# Side-chain replacements in a nanobody against a CBS domain protein

The target is a CBS domain-containing protein from Bacteroidota.

Target sequence: MTHQKDKTVLTLLKIDNLIETDFLPVRPEMNLQMMVDTVARSHRNLFPVVDDKGMLLGVVLLDDIRNIMFRSDLYPKMHVRTFMSRPPAVIEKEQKMDEVMKAFDRTNAWNLPVVENGRYIGFVSKSKIFNSYRRVLKHYCDD

Starting nanobody, numbered sequentially along the chain: DVQLQASGGGSVQAGGSLRLSCVASQNIIEYALAGWYRQVPGSQRERVALIVVDFTEYAGSVEGRFTISRDNAKNSIYLQMNNLKPEDSAVYYCRAMYGNSYWGQGTQVTVSS

All structures and effects on binding described here are a model's predictions, and none has been measured.

1. Problem: What happens when the nanobody takes V52I in CDR2 together with S101P in CDR3? Solution: The variant is predicted to bind much more weakly than its parent, the starting design. In the parent, V52 rests against the target's M78 and S101 only grazes the target's S85. The variant has no reliable docked position. Proline restricts the backbone and could distort CDR3, but its effect cannot be separated from that of the isoleucine.

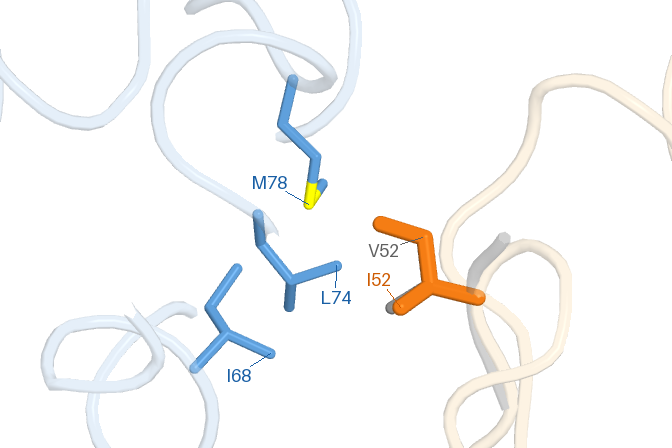
V52I laid onto the parent's pose, with the old side chain in gray, the new one in orange and target residues I68, L74 and M78 in blue. These views use one predicted model apiece and draw its polar contacts as dashes; the discussion ignores those that don't recur across predictions.

2. Problem: How does Y31D, which trades a CDR1 ring for a short acid, affect the design? Solution: This variant is predicted to bind more tightly and becomes the parent. Tyrosine and aspartate alike make only glancing contact with the target's T82, so the contacts do not explain the gain.

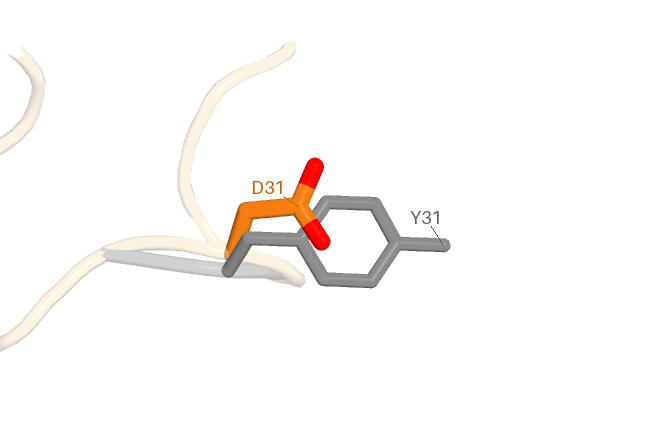
Y31D, with no target residue close enough to be drawn.

3. Problem: What does V53T do in CDR2? Solution: Predicted binding is about the same, and the parent stays. V53 lies against the target's K77, whereas threonine, similar in shape but carrying a hydroxyl, just brushes the target's L74. The valine's contact with K77 seems to contribute little.

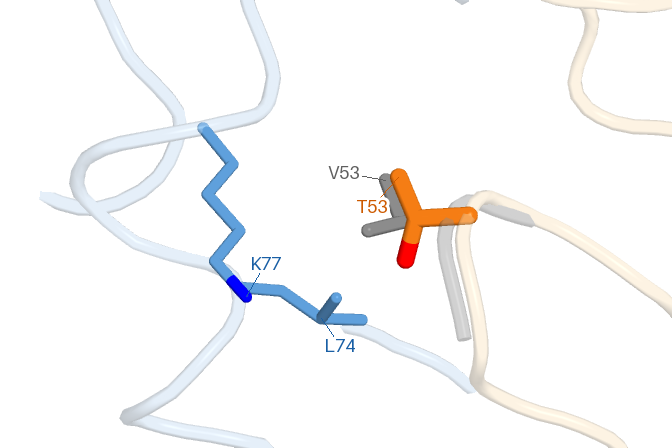
V53T with target residues L74 and K77.

4. Problem: What follows from D54L, an acid-to-hydrophobe replacement in CDR2? Solution: Much weaker binding is predicted. The parent's D54 sits near the target's D73, so removing a like charge might look helpful, yet the model cannot place the variant with confidence. In the starting design D54 also forms a salt bridge with the target's K77. Leucine may be a poor match for these charged surroundings, or the loop may need aspartate to hold its shape.

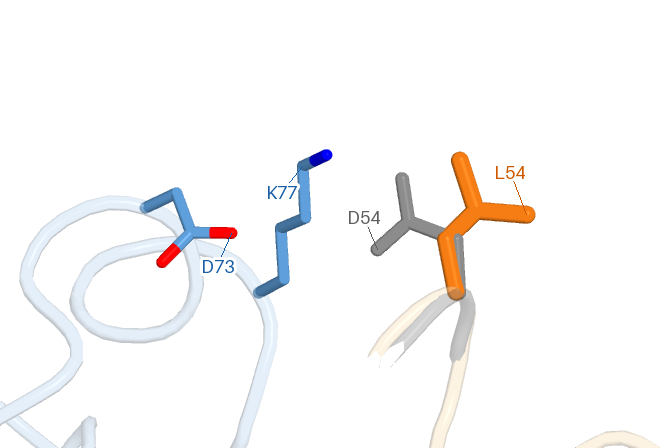
D54L with target residues D73 and K77.

5. Problem: How does the pair D31T in CDR1 and Y102W in CDR3 fare? Solution: The pair is predicted to bind far more weakly. T31 skims the target's T82 just as D31 does, while W102 loses the tyrosine's light touch on the target's R86. Elsewhere, the nanobody's Y98 settles against T82, but its framework residue D1 gives up a salt bridge with R86. That loss may contribute, though neither replacement can be singled out.

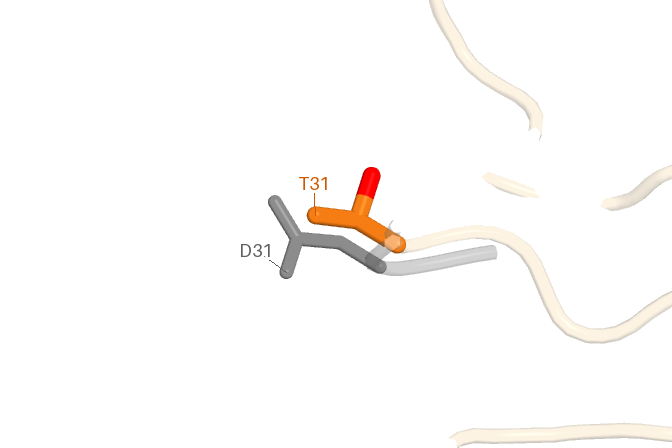
D31T, with no target residue near enough to appear.

6. Problem: What is the effect of N100R in CDR3? Solution: The model predicts much weaker binding. The parent's N100 makes a backbone-to-backbone hydrogen bond with the target's M84, bonds to the backbone of R86 and nestles against that residue. With arginine, no dependable complex emerges. A long, positive side chain plausibly fits badly beside the target's own arginine.

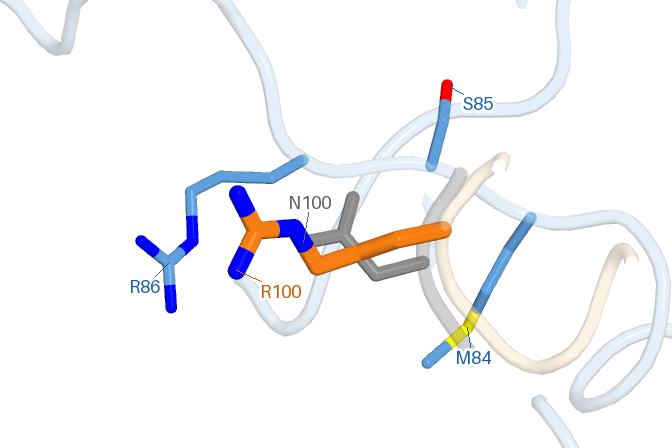
N100R with target residues M84, S85 and R86.

7. Problem: What happens when V52D puts a charge into CDR2? Solution: This variant is expected to bind far more weakly. V52 makes a hydrophobic contact with the target's M78, and the aspartate version finds no convincing pose. A likely reason is that a carboxylate pressed against methionine must shed water without gaining a partner for its charge.

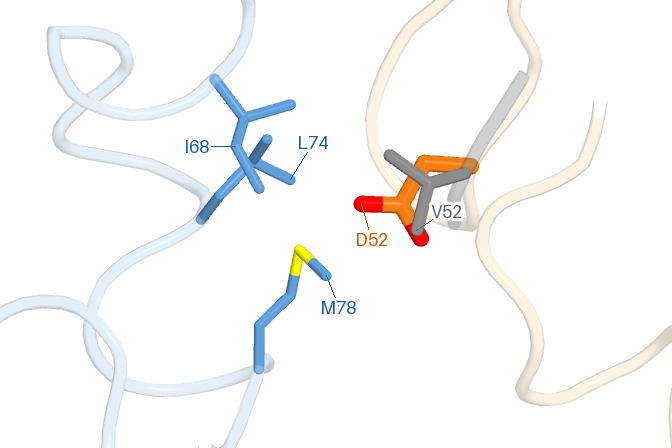
V52D laid onto the parent's pose, with target residues I68, L74 and M78.

8. Problem: How does the design respond to Y98S in CDR3? Solution: Predicted binding hardly changes, and the parent is kept. Y98 forms a backbone-to-backbone hydrogen bond with the target's T82, while S98 only lightly meets the target's R81 and T82. Neither the ring nor that bond appears essential in this parent.

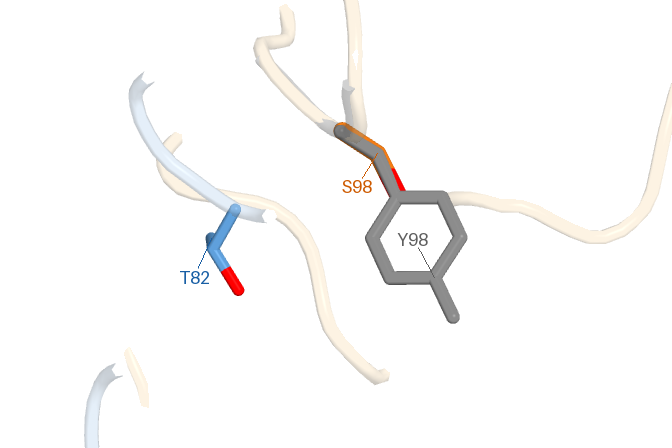
Y98S with target residue T82.

9. Problem: What do R95W and Y98V do together in CDR3? Solution: They are predicted to make the nanobody bind much more weakly. The parent's R95 forms a salt bridge with the target's D64, and Y98 has its backbone bond to the target's T82. The variant's placement is too uncertain to read contacts from. Tryptophan cannot supply the charge pairing, which makes it a reasonable suspect, but the valine may also play a part.

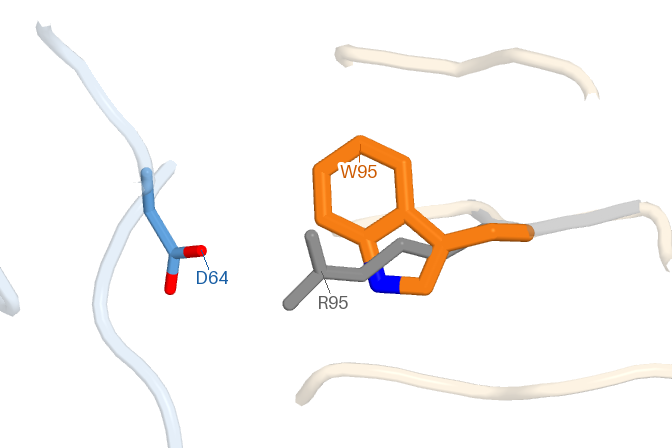
R95W laid onto the parent's pose, with target residue D64.

10. Problem: What comes of N100S, a smaller polar residue in CDR3? Solution: Binding is predicted to be far weaker. S100 still leans on the target's R86, but the hydrogen bonds to the backbones of the target's M84 and R86 are gone. Since arginine also fares poorly here, the position seems to suit the particular reach and bonding pattern of asparagine.

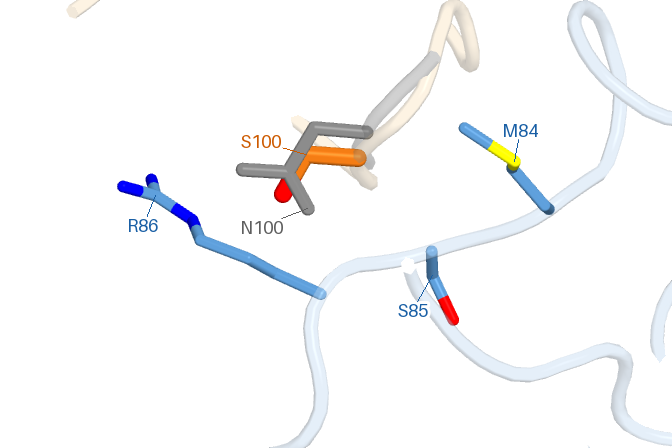
N100S with target residues M84, S85 and R86.

11. Problem: What does Y102V do at the end of CDR3? Solution: The variant is predicted to bind more weakly. Y102 only grazes the target's R86, and valine makes no consistent contact with the target. So faint a contact is a thin explanation, and the tyrosine may also help support its own loop.

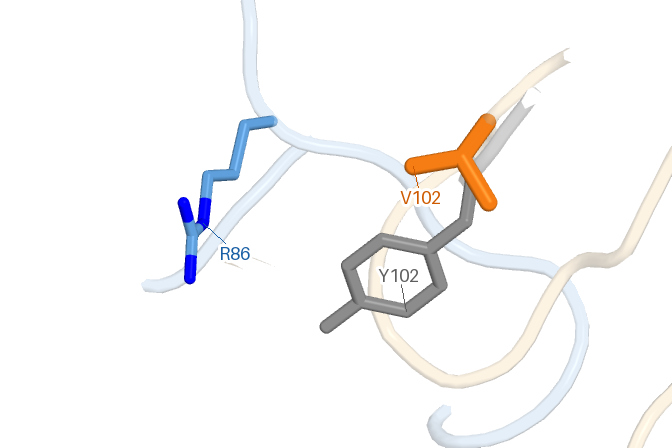
Y102V with target residue R86.

12. Problem: How does trimming a CDR1 side chain with L33A turn out? Solution: The prediction is for much weaker binding. L33 sits against the target's M78 in the parent, and against the target's I68 in the starting design. With alanine, the model settles on no clear arrangement. A lone methyl group probably leaves a gap over this hydrophobic patch.

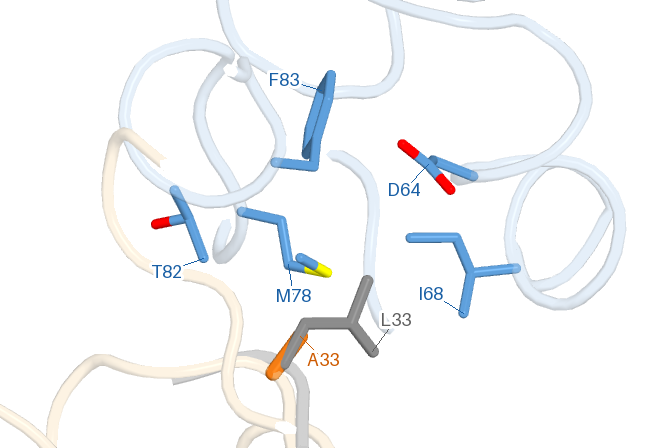
L33A with target residues D64, I68, M78, T82 and F83.

13. Problem: What changes when Y98D places an acid in CDR3? Solution: The nanobody is predicted to bind far more weakly. The parent's Y98 has its backbone bond to the target's T82, while the variant cannot be docked reliably. Serine is tolerated here, so losing the ring is unlikely to be the whole cause. Aspartate's charge or backbone preferences may be the difficulty, even with the target's R81 nearby.

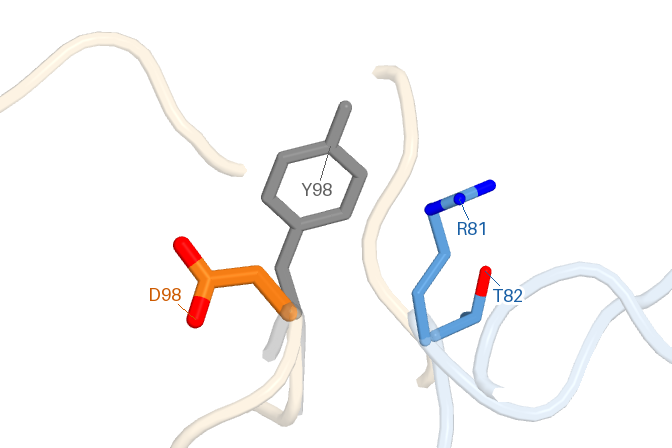
Y98D with target residues R81 and T82.

14. Problem: What results from combining E57H in CDR2 with G99Y in CDR3? Solution: The combination is predicted to bind more tightly, and both replacements pass into the new parent. E57 hydrogen-bonds to the target's N67, whereas H57 rests against it, now joined by the nanobody's L50. Y99 keeps the glycine's backbone bond to the target's R81, drops the one to T82 and lays its side chain against R81. The nanobody also loses the salt bridge from D1 to the target's R86 and the backbone bond from N100 to the target's M84. Added packing may outweigh these losses, but neither replacement can take the credit alone.

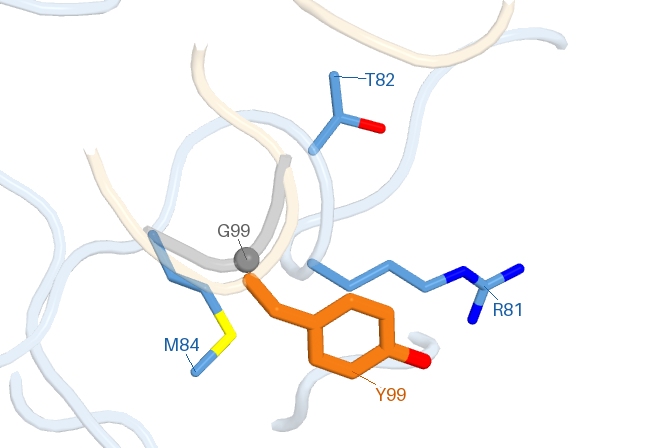
G99Y with target residues R81, T82 and M84.

15. Problem: What happens with V52W, a large aromatic in CDR2? Solution: Tighter binding is predicted, and this variant becomes the parent. Where valine meets only the target's M78, tryptophan spreads across L74, K77, M78 and T82. Elsewhere, the nanobody's R47 gains a salt bridge with the target's D63, and H57 gains a hydrogen bond to the target's N67. L50 and V53 lose their contacts with the target's N67 and K77, respectively, and D54 no longer sits close to the target's D73. The broad ring probably covers a largely nonpolar surface that valine leaves partly open, consistent with aspartate's poor showing here.

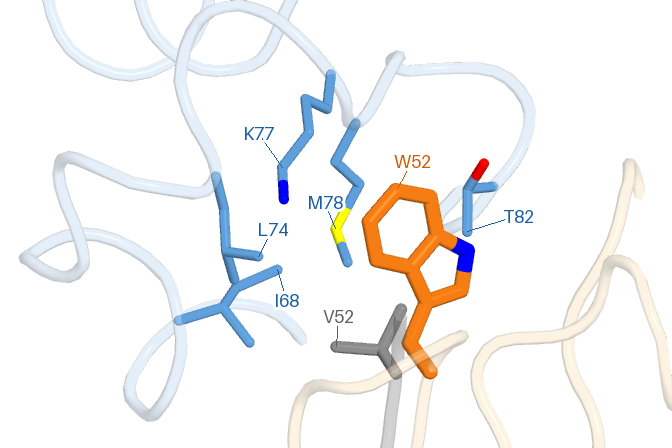
V52W with target residues I68, L74, K77, M78 and T82.

16. Problem: How does CDR3 respond to Y98S and Y99S together? Solution: The double replacement is predicted to bind much more weakly. In this parent both tyrosines press against the target's R81. S98 merely brushes the target's R81 and T82, while S99 keeps the backbone bond to R81 and adds another hydrogen bond to that backbone, but loses the packing. Stripping both rings from R81 is a plausible cause. Y98S alone was neutral in an earlier parent, which hints at position 99 without isolating it.

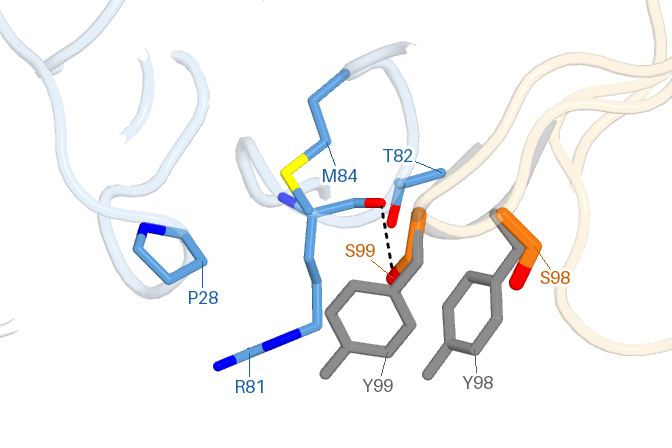
Y99S and Y98S with target residues P28, R81, T82 and M84.

17. Problem: What does Y99L do in CDR3? Solution: Predicted binding is essentially unchanged, so the parent keeps its tyrosine. Leucine preserves both the backbone bond and the side-chain contact with the target's R81. This suggests that nonpolar bulk can serve here without an aromatic ring.

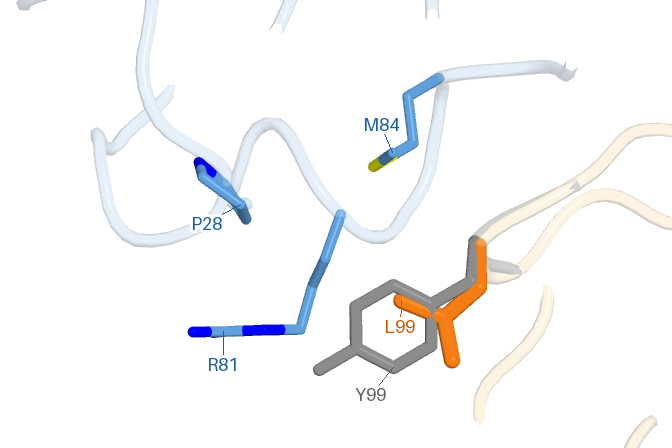
Y99L with target residues P28, R81 and M84.

The best design overall is variant 15, which carries Y31D, V52W, E57H and G99Y. It has a confidently modelled interface and is predicted to bind much more tightly than the starting nanobody.

Final sequence: DVQLQASGGGSVQAGGSLRLSCVASQNIIEDALAGWYRQVPGSQRERVALIWVDFTHYAGSVEGRFTISRDNAKNSIYLQMNNLKPEDSAVYYCRAMYYNSYWGQGTQVTVSS

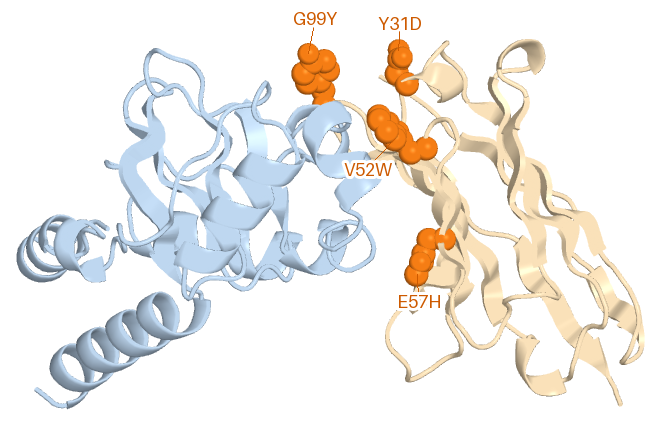
The whole final complex, with the target in pale blue, the nanobody in pale orange and the side chains that differ from the start as orange spheres.

For this target, the predictions favor broad hydrophobic cover with well-placed polar partners. The nanobody's W52 spans the target's L74, K77, M78 and T82, its F55 covers I68, R71 and L74, and its M97 lies against D64 and F83. The target's helical acids D63 and D64 pair with the nanobody's R47 and R95, while the target's N67 hydrogen-bonds with R47 and H57. In CDR3, the models favor tyrosine or leucine at position 99 against the target's R81, and asparagine at position 100 beside the target's R86. They also favor keeping the nanobody's D31, L33, D54 and Y102, although these are not among the main contacts in the final complex.

The predictions argue against aspartate at nanobody positions 52 and 98, alanine at 33, leucine at 54, arginine or serine at 100 and valine at 102. They also disfavor shrinking both 98 and 99 to serine. Proline at 101 and tryptophan at 95 or 102 call for caution, though each appears only alongside another replacement.